# Mutating a nanobody against a Streptomyces recombinase domain

The starting design was a 120-residue nanobody set against a resolvase/invertase-type recombinase catalytic domain-containing protein from Streptomyces sp. NBS 14/10.

Target sequence: MSLGRTYQVDRYGIYERLSRVTEASTSIERQDEACRVEVRRRNGRVVGVWTDEGVSGAKPPLERPGMRELLDHVMGMDALMVWKIDRIARSFLGFAEIVKKLDDHNVALISATEPVDMSGPTGR

Starting nanobody: EVQLAESGGGLVEPGGSLRLSCAASGRSLKILMMGWGRQAPGKQRELVATIFNDGNMDYVDSVKGRFTISRDNAKNTVYLQMNSLKPEDTAVYYCNAIYISPGGIMAFSWGQGTQVTVSS

Computed backbone of the complex, before any changes:
Amino acid sequence: MSLGRTYQVDRYGIYERLSRVTEASTSIERQDEACRVEVRRRNGRVVGVWTDEGVSGAKPPLERPGMRELLDHVMGMDALMVWKIDRIARSFLGFAEIVKKLDDHNVALISATEPVDMSGPTGR
Amino acid sequence: EVQLAESGGGLVEPGGSLRLSCAASGRSLKILMMGWGRQAPGKQRELVATIFNDGNMDYVDSVKGRFTISRDNAKNTVYLQMNSLKPEDTAVYYCNAIYISPGGIMAFSWGQGTQVTVSS
Repeated sequence: MSLGRTYQVDRYGIYERLSRVTEASTSIERQDEACRVEVRRRNGRVVGVWTDEGVSGAKPPLERPGMRELLDHVMGMDALMVWKIDRIARSFLGFAEIVKKLDDHNVALISATEPVDMSGPTGR
Repeated sequence: EVQLAESGGGLVEPGGSLRLSCAASGRSLKILMMGWGRQAPGKQRELVATIFNDGNMDYVDSVKGRFTISRDNAKNTVYLQMNSLKPEDTAVYYCNAIYISPGGIMAFSWGQGTQVTVSS
């Protein structure tokens, strides 16, 4: 008997953020690879990658160029993949706002590296 | 899927207090965050307060110092203590949660809402 996968998501956006450009080669590359590996493991395909380099997590997500452009394309994705949820926002309310916006468009949020026992977006 | 049940709304005079409760239930609950939003007449629903599973809390500026969110993890219940209430706090208050569904997918859910009216 085949189990239905009614929540299978196929189209993944990737969002990446780095606060300091001087470490971009290891951090952005690591984020991108980790996200792509996880998308592949889930049998999905990457439909876009949005990046904010040199952007603090304290900056409101809707004021970030990459995040704003990503939100203009949510209709084209089933899920957003991030390396860790602190890439979305450093504030708890800011994180909740983004999750709410994604949910309004039926876009799931998935962390590539964090277990279900996550401590929050501030990096604790 | 998580289900959210709010209670504690009512009519109160300006300067008064109310305490809202929200219980979360559902199969295999893995709640990351619970919180409250509100929708005033003719306005968009806004998030008001959040509390993470590690106890970290955040508030919108308009309620800081007046509202306090807290949680009872044993009961999967979140509370919103609202003090020094103002007429502009009049809204339907909705509980919300971010939870982990099977497959590691973060999902967001709203409750059905409870009316809070601040009026002289």

Residues are numbered sequentially along each chain, not by an antibody scheme. Every structure and outcome here came from a computer model, and none from an experiment.

The binder's CDR1, CDR2, CDR3 and part of its framework gathered around the target helix bearing Phe92, Leu93, Phe95, Ala96 and Val99. CDR3 also ran beside a target strand, where the binder's Met106 paired backbone to backbone with Leu109. Each trial mutated the template, meaning the best design so far.

## Trial 1: L32F and I105Y

The binder's Leu32, in CDR1, touched the target's Phe95 and Met118, while Ile105, in CDR3, lay against Ala108 and Ile110. The L32F/I105Y variant was predicted to bind much less strongly and was dropped.

The binder shifted. Phe32 traded target Phe95 for Ile85, and Tyr105 added Tyr7. The added bulk may have disturbed the fit, but neither mutation could be blamed alone.

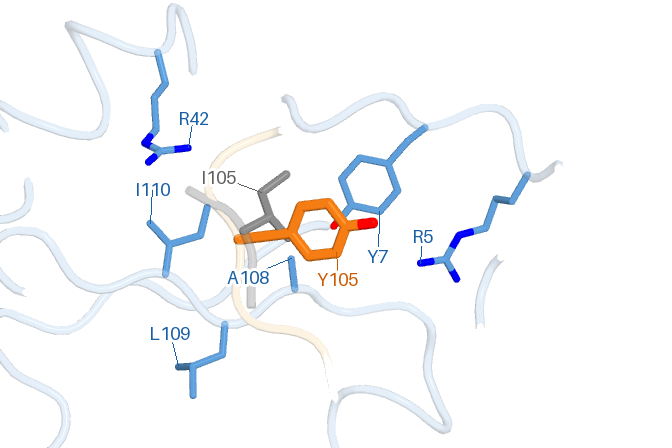
I105Y near target Tyr7, Ala108 and Ile110, with the old side chain gray, the new one orange and target residues blue. The close-ups each come from a single predicted structure, whose polar contacts are dashed; some don't hold up in repeat predictions, and the text doesn't count them.

## Trial 2: L29F, K30S, L32F and F52V

In CDR1, Leu29 had no stable contact, Lys30 formed a salt bridge with target Asp117, and Leu32 touched Phe95 and Met118. Phe52, in CDR2, met target Phe92 and Phe95. This variant was predicted to enhance affinity and became the template.

Phe29 and Ser30 made no lasting contacts. Phe32 settled against target Ile85 and Phe95, Val52 kept only Phe92, and the binder's Met106 gained Phe95. Repacking around Phe95 may have outweighed the lost salt bridge, though no mutation was isolated.

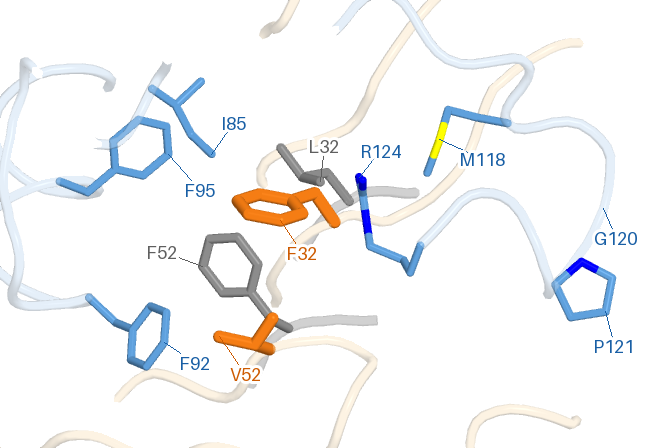
L32F and F52V with target Ile85, Phe92, Phe95 and Met118.

## Trial 3: I100L, G103R, G104N and F108Y

Within CDR3, Ile100 touched target Met118, Gly103 made a backbone hydrogen bond to Arg42, Gly104 grazed Leu109 and Ile110, and Phe108 covered Val99, Lys100 and Asp103. The modelled complex was far looser, so the template stood.

The binder moved. Leu100 met target Ile85 and Glu114, Arg103 kept the backbone bond, and Asn104 hydrogen-bonded to Ser111 and Glu114, but Tyr108 retained only Val99. The new bonds apparently could not offset the lost packing or reduced loop flexibility.

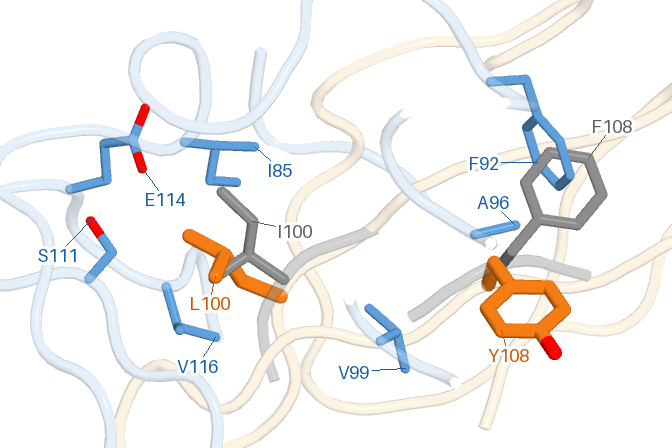
F108Y and I100L near target Ile85, Val99 and Glu114, with the old binder overlaid on the new pose.

## Trial 4: I105D

The binder's Ile105 rested on Ile110 in the target strand. I105D gave a much worse binder in the prediction and was discarded.

Asp105 still touched Ile110 and gained a salt bridge with target Arg42. That bridge probably did not repay the cost of stripping water from a carboxylate beside a hydrophobic surface.

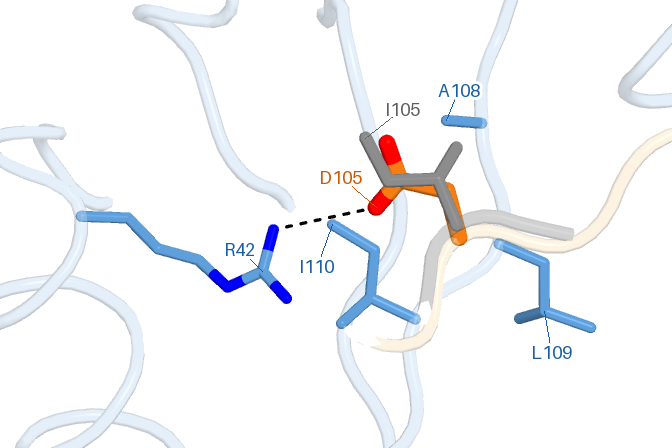
I105D with target Arg42 and Ile110.

## Trial 5: D58Q and I98T

Asp58, in CDR2, touched target Leu93 and hydrogen-bonded to the backbone of Phe92 and Leu93. Ile98, in CDR3, sat against target Phe95, Ala96 and Val99. Together, D58Q and I98T were a large setback for predicted binding and were not kept.

In a shifted pose, Gln58 preserved the hydrogen bonds and touched target Ser91, whereas Thr98 only brushed Phe95. The binder's Phe108 also lost Lys100. The smaller, polar threonine was the likelier culprit, although the pair was not separated.

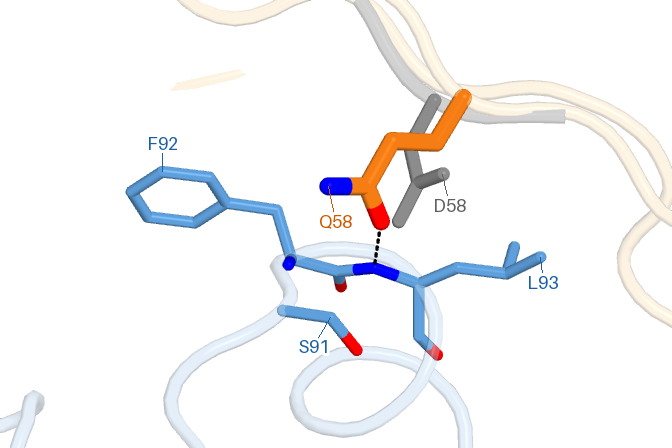
D58Q with target Ser91, Phe92 and Leu93.

## Trial 6: Y59K

Tyr59, in CDR2, made only glancing contact with target Leu93. The Y59K variant was expected to bind about as strongly, and the template stayed.

Lys59 was equally peripheral, which probably explains why exchanging a ring for a charge mattered so little.

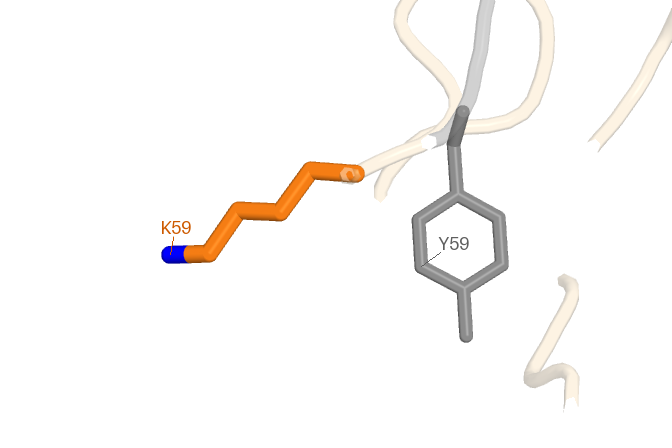
Y59K with the old binder overlaid on the new pose and no target residue near enough to draw.

## Trial 7: I98L

The binder's Ile98 faced Phe95, Ala96 and Val99 on the target helix. I98L was predicted to lower affinity sharply and was rejected.

Leu98 kept only Phe95, and the binder shifted: Met33 lost target Phe95, Asp58 lost its bond to Leu93, and Leu47 traded Glu97 for Leu93. Leucine matches isoleucine in size but branches farther from the backbone, so shape appeared to matter here.

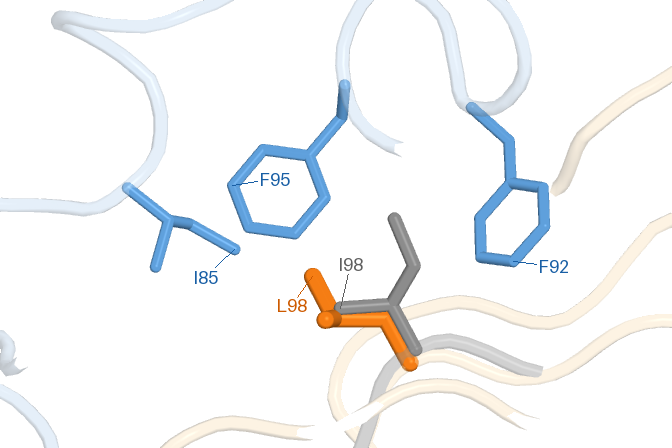
I98L near target Ile85, Phe92 and Phe95, with the old binder overlaid on the new pose.

## Trial 8: V52W and N53W

In CDR2, Val52 touched target Phe92, and Asn53 had no consistent partner. The complex with V52W and N53W was computed to be far looser, leaving the template unchanged.

Trp52 reached target Phe92 and Phe95, and Trp53 met Gly123. However, the binder's Met33 lost both phenylalanines and Thr50 lost Phe92. The large rings probably crowded out their neighbours.

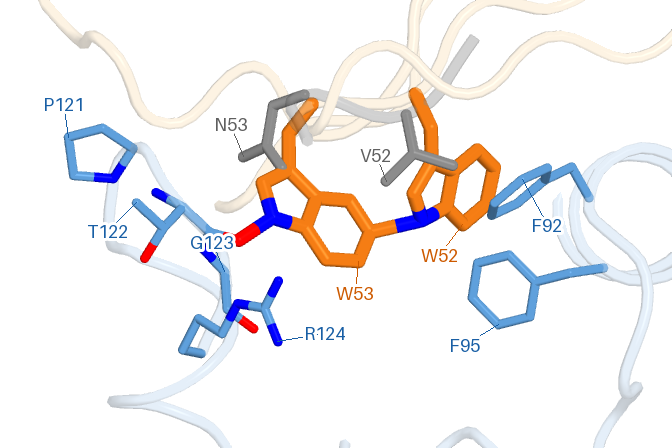
V52W and N53W with target Phe92, Phe95 and Gly123.

## Trial 9: G103T

The binder's Gly103 hydrogen-bonded through its backbone to target Arg42. G103T brought essentially no change in predicted binding and was not adopted.

Thr103 made the same bond, as arginine had, suggesting that this contact depended little on the side chain.

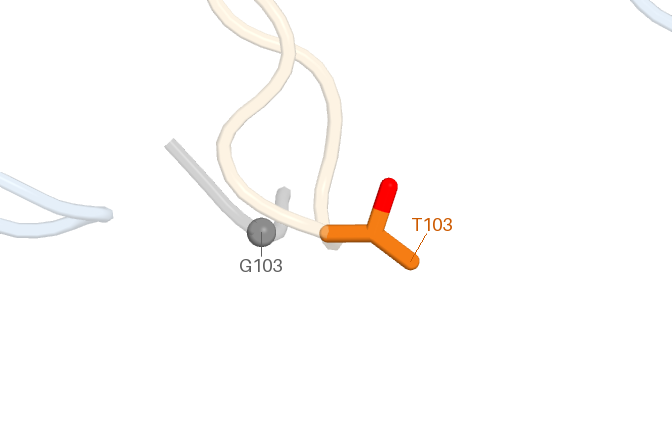
G103T, with no target residue near enough to draw.

## Trial 10: M33I

Met33, in CDR1, lay against target Phe92 and Phe95. M33I was roughly neutral for modelled binding, so methionine stayed.

Ile33 held both rings. The pose shifted, with the binder's Phe32 gaining Phe92 while Thr50 and Asn56 lost it, and these changes may have cancelled out.

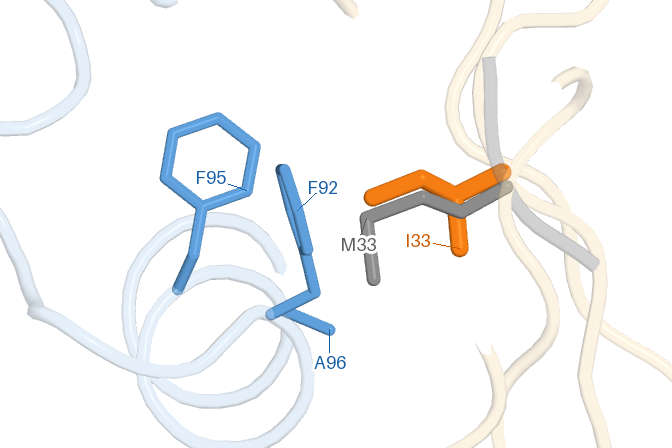
M33I with target Phe92, Phe95 and Ala96.

## Trial 11: F29W and A107K

Neither Phe29 in CDR1 nor Ala107 in CDR3 touched the target consistently. The F29W/A107K variant was predicted to bind more strongly and became the template.

Trp29 and Lys107 formed no stable contacts either, so the contacts did not explain the gain. An effect on loop conformation was possible, from either mutation.

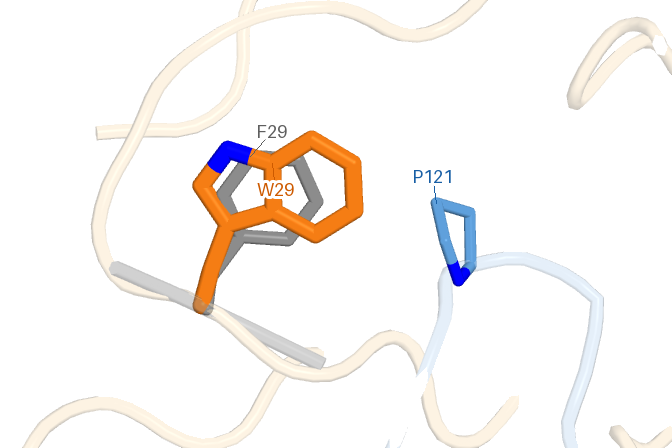
F29W with target Pro121.

## Trial 12: D58N, I98L, I100V and F108W

The binder's Asp58 bonded to the backbone of target Phe92 and Leu93, and Ile98 met Phe95, Ala96 and Val99. Ile100 touched target Val116 and Met118, while Phe108 covered Val99, Lys100 and Asp103. Predicted affinity fell steeply, and the variant was dropped.

No reliable pose emerged, so new contacts could not be read. I98L had been damaging alone and plausibly contributed.

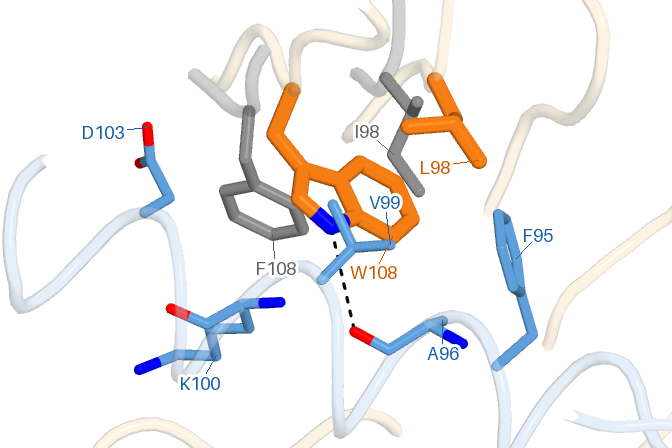
F108W and I98L with target Phe95, Ala96, Val99, Lys100 and Asp103.

## Trial 13: M33L and M106I

The binder's Met33 touched target Phe92 and Phe95. Met106 reached Ile85, Phe95 and Leu109 while pairing with the Leu109 backbone. The modelled complex was looser, and both methionines were retained.

Leu33 kept only Phe92. Ile106 preserved its packing and pairing with Leu109 but lost Ile85 and Phe95. These branched replacements probably lacked the reach to cover target Phe95, though their shares were unresolved.

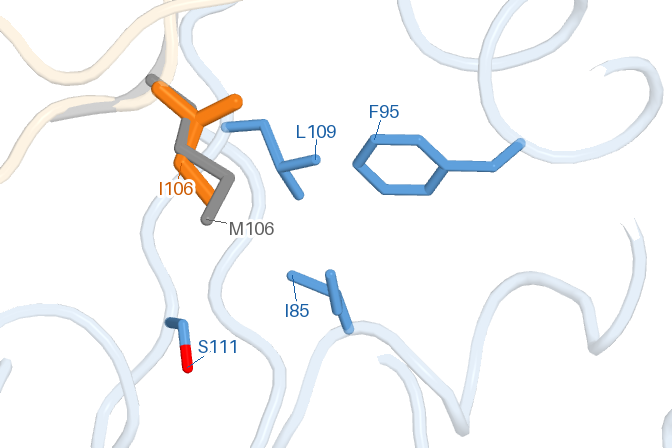
M106I with target Ile85, Phe95 and Leu109.

## Trial 14: I105Y

The binder's Ile105 touched only target Ile110. I105Y gave a better binder in the prediction and became the template.

Tyr105 spread over target Val9, Ala79, Ala108 and Ile110, and hydrogen-bonded to Tyr12 and Arg42. Nearby, the binder's Lys107 gained Ala108, and Phe108 added a backbone bond to Asp103. A ring with a hydroxyl seemed to suit this hydrophobic patch and its polar rim. In trial 1, paired with L32F on another template, tyrosine had sat differently, so context apparently mattered.

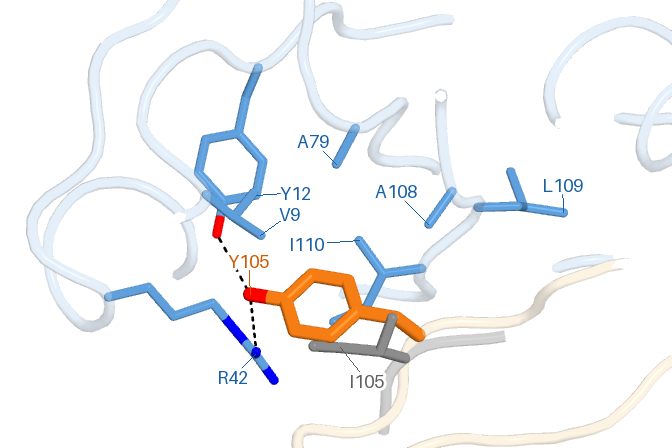
I105Y with target Val9, Tyr12, Arg42, Ala79, Ala108 and Ile110.

## Trial 15: I98M

The binder's Ile98 still met target Phe95, Ala96 and Val99. I98M was a major setback for computed binding and was discarded.

Met98 touched the same residues, so its own contacts did not explain the drop. Elsewhere, the binder's Phe32 lost Ile85, Lys107 lost Ala108, and Phe108 lost its backbone bond, although Met106 gained Ile110. Isoleucine's compact, rigid shape may have braced the surrounding loops.

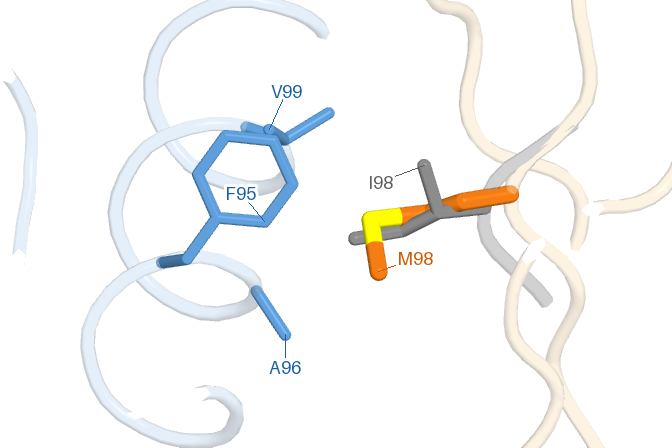
I98M with target Phe95, Ala96 and Val99.

## Trial 16: V52Q

The binder's Val52 lay beside target Phe92. The V52Q variant was expected to bind about as strongly, and valine stayed.

Gln52 kept that contact, while the binder's Thr50 and Asn56 lost theirs with Phe92. The position was probably exposed enough to accept a polar side chain of moderate size.

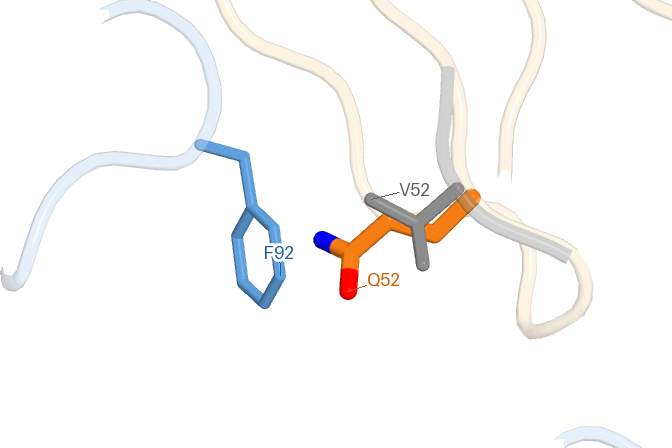
V52Q with target Phe92.

## Trial 17: D58N, Y59K, I100V and F108G

The binder's Asp58 bonded to the backbone of target Phe92 and Leu93, Tyr59 skimmed Leu93, and Ile100 skimmed Val116. Phe108 covered target Val99, Lys100 and Asp103, with a backbone bond to Asp103. This variant was predicted to lower affinity greatly and was rejected.

Val100 rested on target Val116, but Asn58 and Lys59 disengaged and Gly108 scarcely reached the helix. The binder's Arg45 also approached the like-charged target Lys100. Since Y59K alone had been neutral, the losses at 58 and 108 were the likeliest causes.

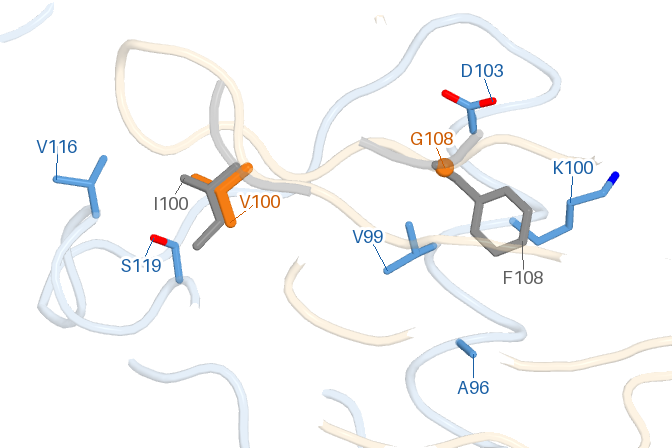
F108G and I100V with target Val99, Lys100, Asp103 and Val116.

## Trial 18: F32W

The binder's Phe32 sat against target Ile85 and Phe95. F32W made no appreciable change in predicted binding, so phenylalanine remained.

Trp32 kept both partners, and the binder's Met106 gained target Ile110. The site apparently had room for a larger ring without rewarding it.

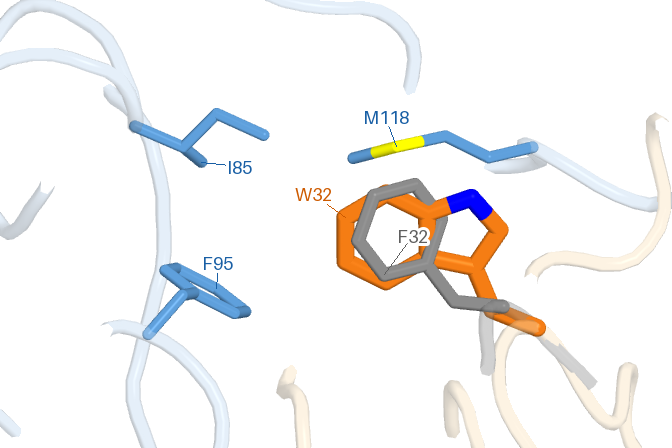
F32W with target Ile85, Phe95 and Met118.

## The resulting design

The best design came from trial 14 and carried L29W, K30S, L32F, F52V, I105Y and A107K. It was predicted to bind far better than the start, with a confidently modelled interface.

Final nanobody: EVQLAESGGGLVEPGGSLRLSCAASGRSWSIFMMGWGRQAPGKQRELVATIVNDGNMDYVDSVKGRFTISRDNAKNTVYLQMNSLKPEDTAVYYCNAIYISPGGYMKFSWGQGTQVTVSS

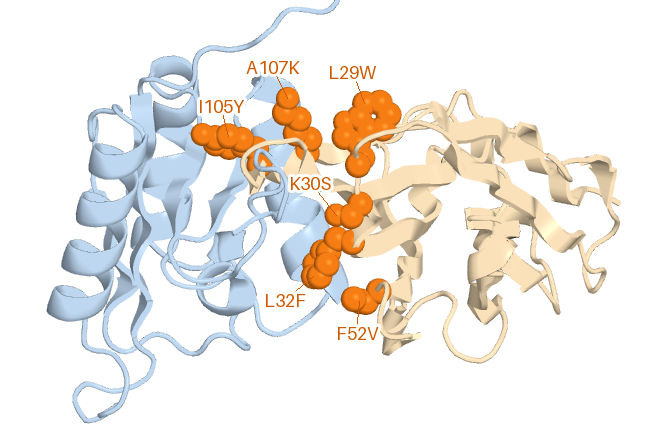
The final complex, with the target pale blue, the binder pale orange and side chains that differ from the start as orange spheres.

## What this target wants from a binder

The predictions favored close hydrophobic packing along the target helix. Binder position 98 needed isoleucine against Phe95, Ala96 and Val99, since even leucine and methionine fared badly. Around it, the models accepted phenylalanine or tryptophan at 32 and methionine or isoleucine at 33. Binder Asp58 bonded to the backbone at the helix's start, and Phe108 covered Val99, Lys100 and Asp103. Both looked worth preserving, though neither was mutated alone.

Along the target strand, the predictions favored tyrosine at binder position 105, combining broad packing with hydrogen bonds to Tyr12 and Arg42. Beside it, the binder's long Met106 linked Leu109 to Ile85 and Phe95. Binder positions 52, 59 and 103 tolerated some polar substitutions.

The predictions argued against reshaping position 98, placing aspartate at 105, crowding 52 and 53 with tryptophans, or replacing both methionines with branched residues. New salt bridges and hydrogen bonds did not rescue designs that gave up hydrophobic fit.